Fitting a minibinder to a TfoX/Sxy family protein

An exposed phenylalanine and nearby methionines, bordered by charged side chains, posed a mixed chemical problem: how to cover oily groups while leaving charges with water or a partner. This site belonged to the target, a TfoX/Sxy family protein from Chloroflexota.

Target sequence: MGKKGARKSSVAAVAAAEMLEALRPVGTISSRSMFGGFGLFDSGTMFAIVDSSGRLFFRVDSNTTERYENAGSKKHKPMPYFEVPVDVLDDDSQLIEWASEAAQVAHAAKTGE

Starting binder, 71 residues: NREERAKQALIRFLERVAKDKSASPKTRRAAEILKEFVRNKKRNKIEEFSKEEAKAFERLVNLYPDQMSQQ

Computed backbone of the complex, before any changes:
Amino acid sequence: MGKKGARKSSVAAVAAAEMLEALRPVGTISSRSMFGGFGLFDSGTMFAIVDSSGRLFFRVDSNTTERYENAGSKKHKPMPYFEVPVDVLDDDSQLIEWASEAAQVAHAAKTGE
Amino acid sequence: NREERAKQALIRFLERVAKDKSASPKTRRAAEILKEFVRNKKRNKIEEFSKEEAKAFERLVNLYPDQMSQQ
């Protein structure tokens, strides 16, 4: 009976839940589903996207893009977001550092509108 | 179904923002742009945004994160 069956989590939902746990030191982190994926927010400002395939992208600006490009990350066109490199995903301290940078970029962009 | 109901709820919300005189002109325009995107049954993912749609989306999601959710 469908009413008692457990719902399967999507790849994006699993990835978003894992990131909420991993990124707790960054700030007040929350997620919201939208358009087949998830946005990740710090204090109400979106700084990351989990797409429908579960790939994680962080917000960048002209000062922060180079480290992503040097790692060979793909841009989430047309959004100013780049895919987080695998070696960053696999290292908690780097992940937190790169996420904190993305959150700072996102907050600065919101203020400057 | 649930996806269609969520889509219609989002459209109704965007219509309210587009007509909300207390919102800035940029915010009202962003709501019109994203509403047209949501109505397009062939395009339904962030990856498919134009530059204009992406700017509208980011503005609205940061102003109205709960209402923009498609829970």
């Amino acid at each position: 009976m469908g009413k008692k069956g457990a719902r399967k989590s999507s790849v994006a939902a699993v990835a978003a839940a894992e990131m909420l746990e991993a990124l707790r030191p960054v700030g007040t982190i929350s997620s919201r589903s939208m358009f087949g994926g998830f946005g990740l927010f710090d204090s109400g400002t979106m700084f990351a996207i989990v797409d429908s395939s579960g790939r994680l992208f962080f917000r960048v600006d002209s000062n922060t893009t180079e480290r992503y490009e040097n790692a060979g990350s793909k841009k989430h066109k047309p959004m100013p977001y780049f895919e987080v490199p695998v070696d960053v995903l696999d290292d908690d301290s780097q992940l937190i550092e790169w996420a904190s940078e993305a959150a700072q970029v996102a907050h600065a962009a919101k203020t400057g509108e | 179904n649930r996806e269609e109901r969520a889509k219609q709820a989002l459209i109704r919300f965007l219509e309210r923002v587009a007509k909300d005189k207390s919102a800035s002109p940029k915010t009202r325009r962003a709501a019109e742009i994203l509403k047209e995107f949501v109505r397009n049954k062939k395009r339904n993912k962030i990856e498919e945004f134009s530059k204009e749609e992406a700017k509208a989306f980011e503005r609205l999601v940061n102003l109205y994160p709960d209402q923009m959710s498609q829970q």

All structures and binding effects were computed rather than measured, and may be mistaken. Each round mutated the template, meaning the best binder so far.

Round 1 changed asparagine 44 to isoleucine, methionine 68 to tryptophan and glutamine 70 to serine. The first two had only grazed the target, while Gln70 hydrogen-bonded to its backbone at Ser33 and Phe35. Predicted affinity hardly moved, and the template stayed. Ile44 and Trp68 both packed against target Phe35, but Ser70 lost the hydrogen bonds and the binder's second helix left that ring, so gains and losses may have cancelled.

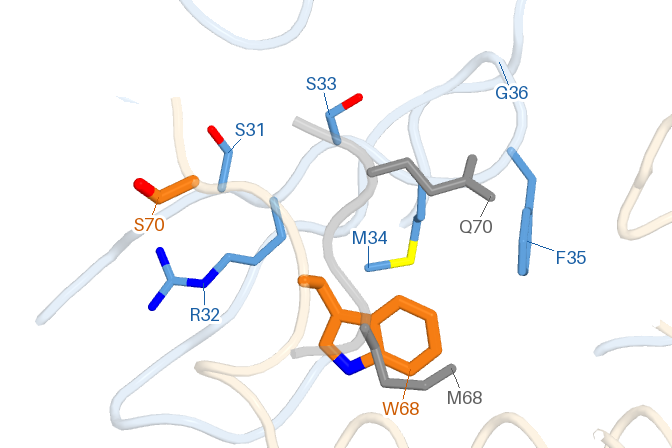
Methionine 68 to tryptophan and glutamine 70 to serine near target Arg32 to Phe35, with old side chains gray, new ones orange and target residues blue. Dashes in these pictures mark polar contacts in a single prediction; some don't hold up in repeat predictions, and the text doesn't count them.

Round 2 changed leucine 34 to valine, glutamate 47 to aspartate and glutamate 58 to arginine. Leu34 had touched target Phe35, Glu47 lay near target Asp51, and Glu58, in the third helix, formed a salt bridge with target Arg59 and a hydrogen bond with Tyr81. The predicted effect was strongly negative. No reliable pose emerged, though placing one arginine opposite another was a plausible cause.

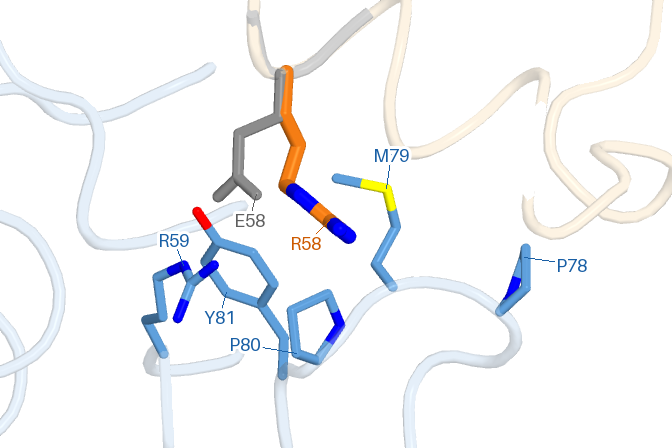
Glutamate 58 to arginine, overlaid on the earlier pose near target Arg59 and Tyr81.

Round 3 combined serine 50 to alanine and lysine 51 to phenylalanine, both at the fringe of target Pro78, with glutamate 58 to tyrosine at the salt bridge. Predicted affinity decreased. Phe51 rested on target Pro78 and Tyr58 on target Met46, Met79 and Tyr81, but this packing apparently could not replace the charge pair.

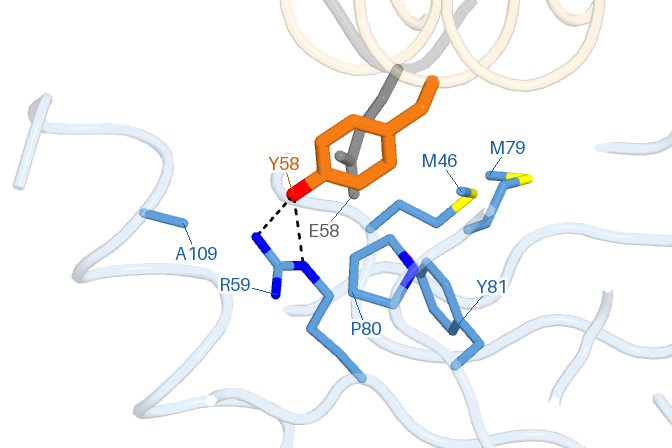
Glutamate 58 to tyrosine among target Met46, Arg59, Met79 and Tyr81.

Round 4 changed isoleucine 46 to valine and phenylalanine 49 to glutamine. Both loop residues had packed against target Phe35, also reaching His76 and Pro78 respectively. The pair was predicted to weaken binding. The binder could not be placed with confidence, so lost hydrophobic cover was only a possible explanation.

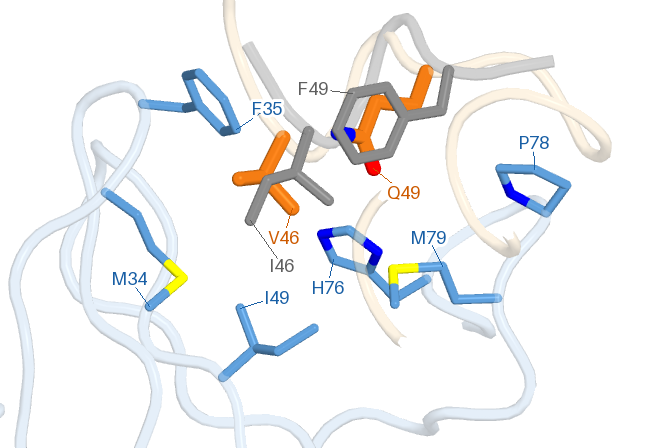
Isoleucine 46 to valine and phenylalanine 49 to glutamine near target Phe35, His76 and Pro78.

Round 5 changed the same isoleucine 46 and phenylalanine 49 to methionine, and asparagine 44, which skimmed target Phe35, to serine. Predicted affinity increased, and this became the template. Met46 packed against target Phe35, Gly37 and Ile49 and made a backbone-to-backbone hydrogen bond with Phe35. Met49 stayed on that ring, while Ser44 remained peripheral. Flexible, unbranched methionines may have let the loop fit more closely, although no mutation was isolated here.

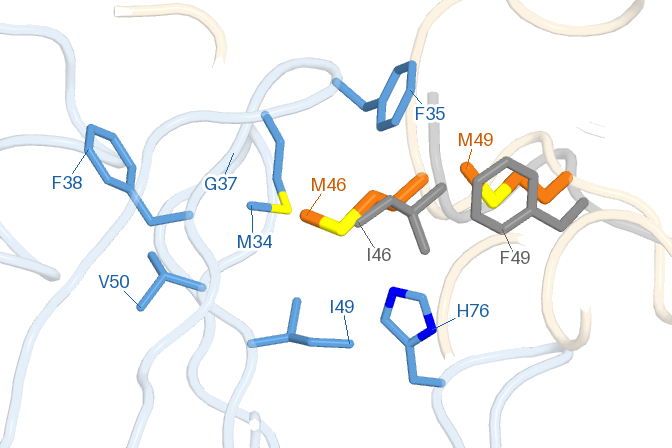
Isoleucine 46 and phenylalanine 49 to methionine near target Phe35, Gly37 and Ile49.

Round 6 changed glutamate 58 to aspartate and asparagine 62 to leucine. Glu58 had engaged target Arg59, Met79 and Tyr81; Asn62 touched target Thr45 and Lys110 and hydrogen-bonded to the target's Met46 backbone. The mutations were predicted to improve binding, and both were kept. Asp58 preserved the salt bridge and met target Pro80, while Leu62 lay against target Ala109 and Lys110. The new nonpolar packing perhaps outweighed the lost hydrogen bonds.

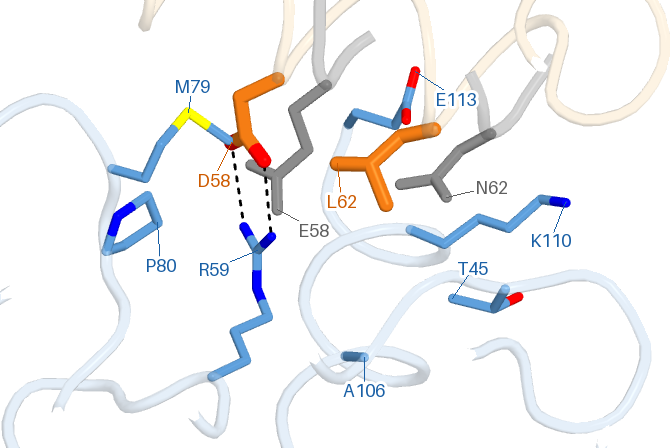
Asparagine 62 to leucine and glutamate 58 to aspartate near target Arg59, Pro80 and Lys110.

Round 7 changed lysine 55, a third-helix residue with no lasting target contact, to arginine. The predicted effect was neutral, leaving the template in place. Arginine kept the charge and likewise found no partner.

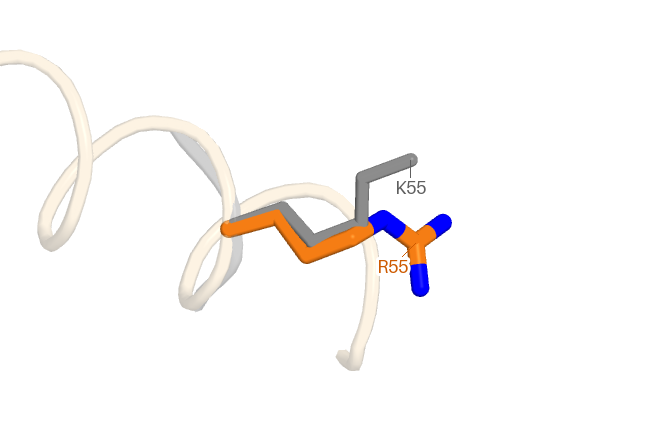
Lysine 55 to arginine, with no target residue near enough to draw.

Round 8 changed glutamate 3, off the interface, to proline, and aspartate 58, touching target Arg59 and Pro80, to glutamate. Predicted affinity decreased sharply. Contacts did not explain this, since Glu58 kept both partners and Pro3 had none. Proline may have disturbed the first helix, or the longer acid may have fitted less well.

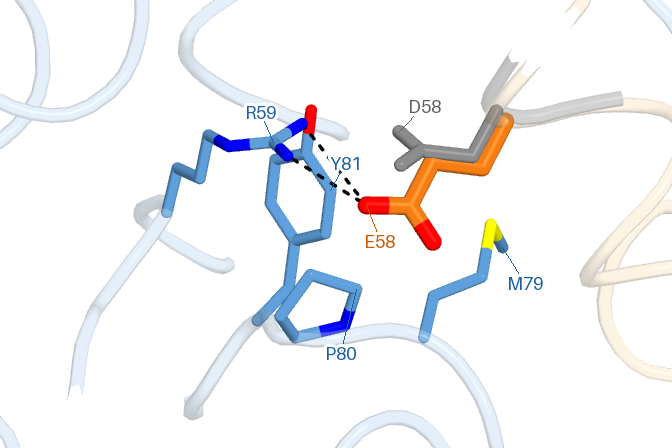
Aspartate 58 to glutamate beside target Arg59 and Pro80.

Round 9 changed glutamate 3 and phenylalanine 57 to glutamine. Only Phe57 had touched the target, spanning its Met34, Phe35, Met46 and Met79. This was predicted to impair binding. Gln57 retained only Phe35, which lost contact with binder Leu10, Phe37 and Val38. The aromatic side chain had probably organized a wider hydrophobic cluster.

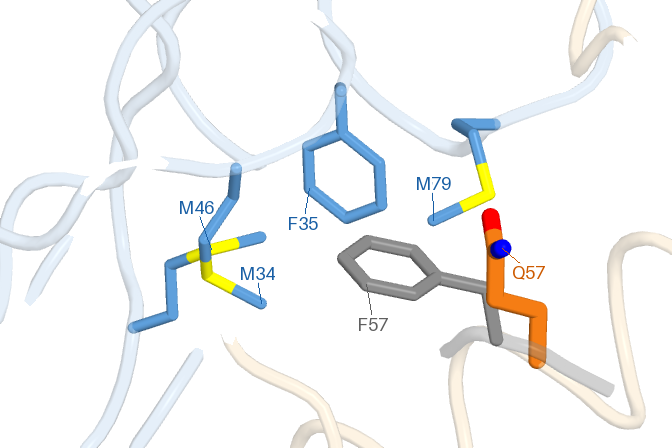
Phenylalanine 57 to glutamine among target Met34, Phe35, Met46 and Met79.

Round 10 changed leucine 10, which reached target Phe35 from the first helix, to glutamate. The predicted effect was negative. Glu10 scarcely met the ring, probably because a carboxylate is costly to remove from water.

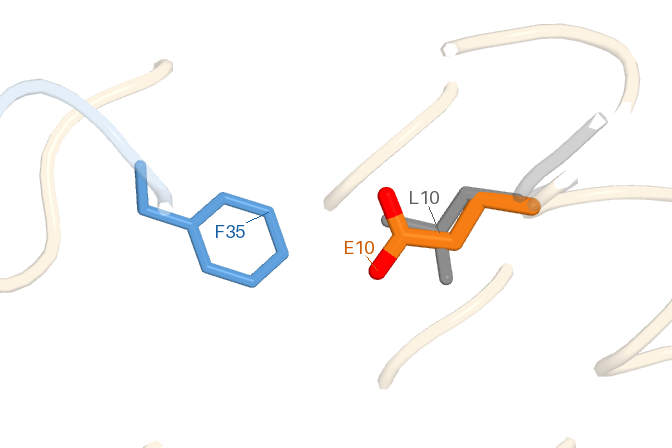
Leucine 10 to glutamate beside target Phe35.

Round 11 changed alanine 54, a third-helix residue resting on target Pro78 and Met79, to glycine. The mutation was predicted to strengthen binding and joined the template. Gly54 only brushed those residues, and binder Phe57 lost target Met46. Removing the methyl group might have relieved crowding, but the contacts offered no clear explanation.

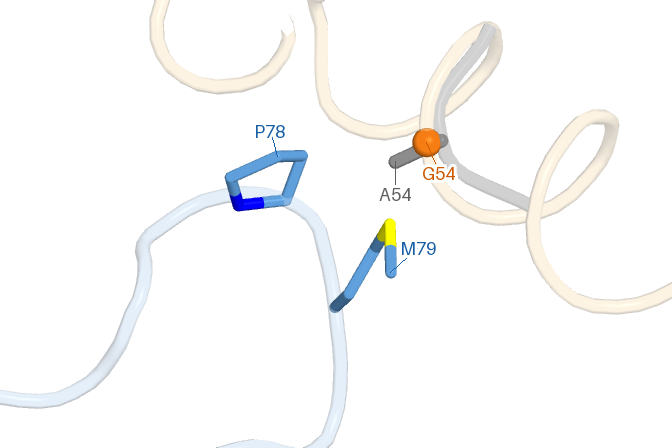
Alanine 54 to glycine beside target Pro78 and Met79.

Round 12 changed leucine 34 to tryptophan, methionine 46 to aspartate and methionine 49 to tyrosine. Leu34 had by now only grazed target Phe35, whereas both methionines packed against it. Predicted affinity decreased greatly. Trp34 and Tyr49 contacted the ring, but Asp46 held nothing, losing even the backbone hydrogen bond. A charge at this nonpolar spot was the likeliest cause.

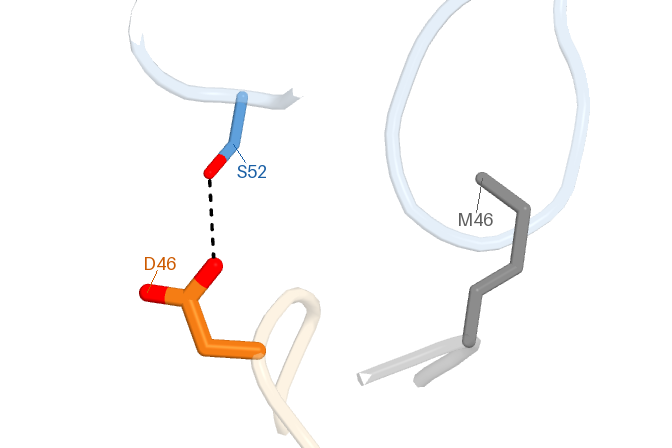
Methionine 46 to aspartate near target Ser52, with the old binder overlaid on the new pose.

Round 13 changed valine 61, seated against target Phe41 and Met46, to proline. This was predicted to impair binding severely. Pro61 lost Phe41, and binder Pro65 lost its backbone hydrogen bond to target Arg32. Lacking an amide hydrogen, proline probably distorted the third helix.

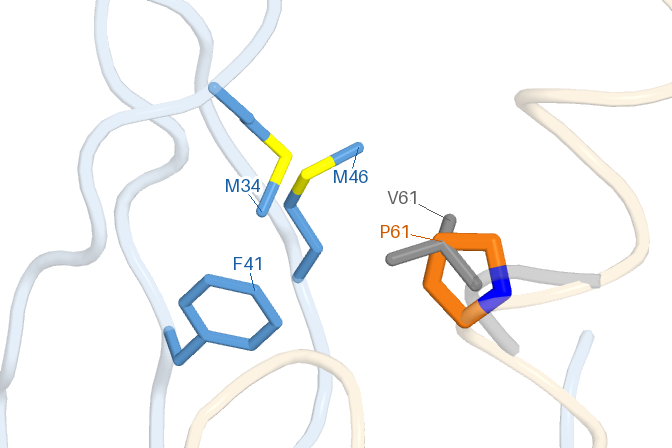
Valine 61 to proline near target Met34, Phe41 and Met46.

Round 14 changed phenylalanine 37 to leucine and methionine 46 to glutamine. Both had covered target Phe35, from the second helix and the loop respectively. The predicted effect was strongly negative. Neither replacement held a stable contact, and binder Lys45 and Glu47 let go of target Ser52. Glutamine resembles methionine in length, suggesting that polarity mattered, though the missing aromatic ring could have contributed.

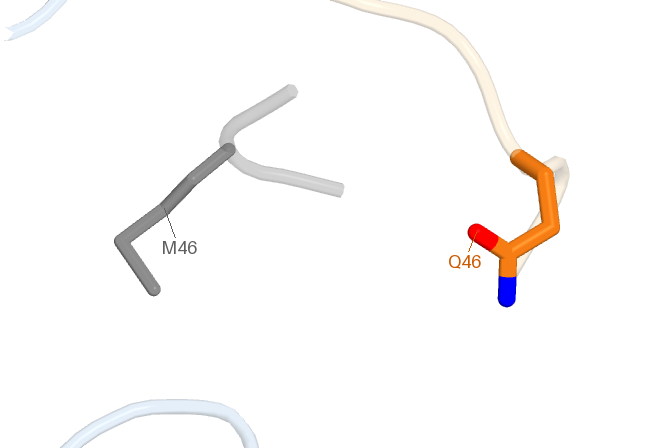
Methionine 46 to glutamine, with the old binder overlaid on the new pose and no target residue near enough to draw.

Round 15 changed phenylalanine 37 to tyrosine, arginine 59 to valine and leucine 62 to arginine. Phe37 had touched target Phe35, binder Arg59 paired with target Glu113, and Leu62 lay on target Ala109 and Lys110. Together they were predicted to weaken binding considerably. Tyr37 kept its contact and Val59 had none. Arg62 took over the Glu113 salt bridge but approached target Arg59, so repulsion may have played a part.

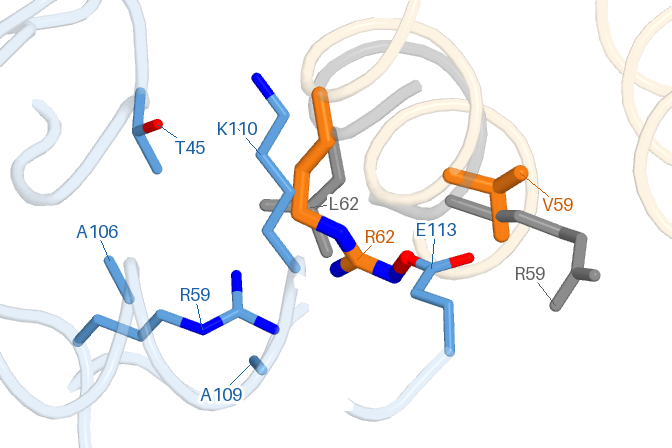
Leucine 62 to arginine and arginine 59 to valine near target Arg59, Lys110 and Glu113.

Round 16 changed glutamate 36 to glycine, lysine 55 to arginine and glutamine 71 to leucine. Glu36 had no target partner, while Lys55 and Gln71 skimmed target Pro78 and Ser33 respectively. Predicted affinity was essentially unchanged, and the template stayed. The replacements remained just as peripheral, which probably explained the indifference.

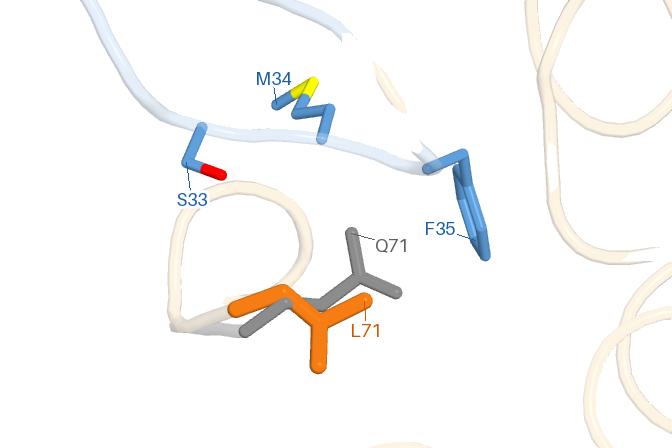
Glutamine 71 to leucine near target Ser33, Met34 and Phe35.

Round 17 changed methionine 46, packed against target Phe35, Gly37 and Ile49, to valine. Predicted affinity decreased. Val46 kept the backbone hydrogen bond but traded that packing for contact with target Asp51. This single mutation suggested that the position needed reach as well as hydrophobicity.

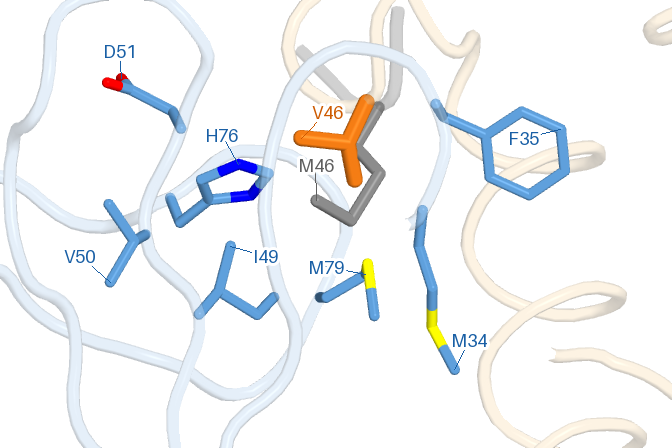
Methionine 46 to valine near target Phe35, Ile49 and Asp51.

The best design was the template from round 11, predicted to bind far more strongly than the start, with a confidently modelled interface. It carried Ser44, Met46, Met49, Gly54, Asp58 and Leu62.

Final sequence: NREERAKQALIRFLERVAKDKSASPKTRRAAEILKEFVRNKKRSKMEEMSKEEGKAFDRLVLLYPDQMSQQ

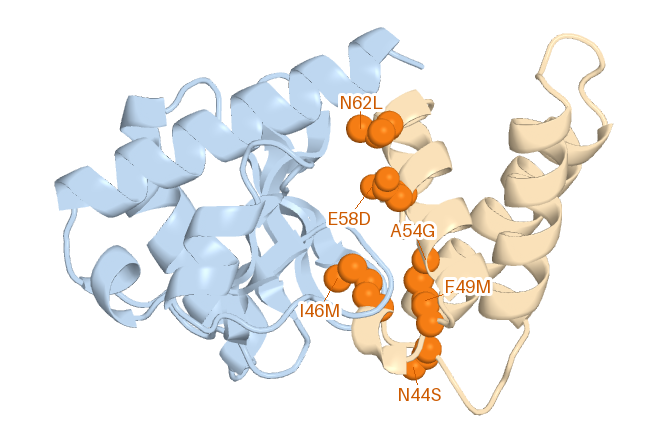
The final complex, with the target pale blue, the binder pale orange and side chains that differ from the start as orange spheres.

The predictions favored a hydrophobic enclosure for target Phe35, built from binder Leu10, Phe37, Val38, Met46, Met49 and Phe57, with a long, flexible side chain at 46 and a large nonpolar one at 57. Along the binder's third helix, they favored glycine at 54, an acid at 58 facing target Arg59, valine at 61 and, alongside Asp58, leucine at 62. They argued against polar or charged groups in the enclosure, positive charge close to target Arg59, and new prolines in the binder's helices.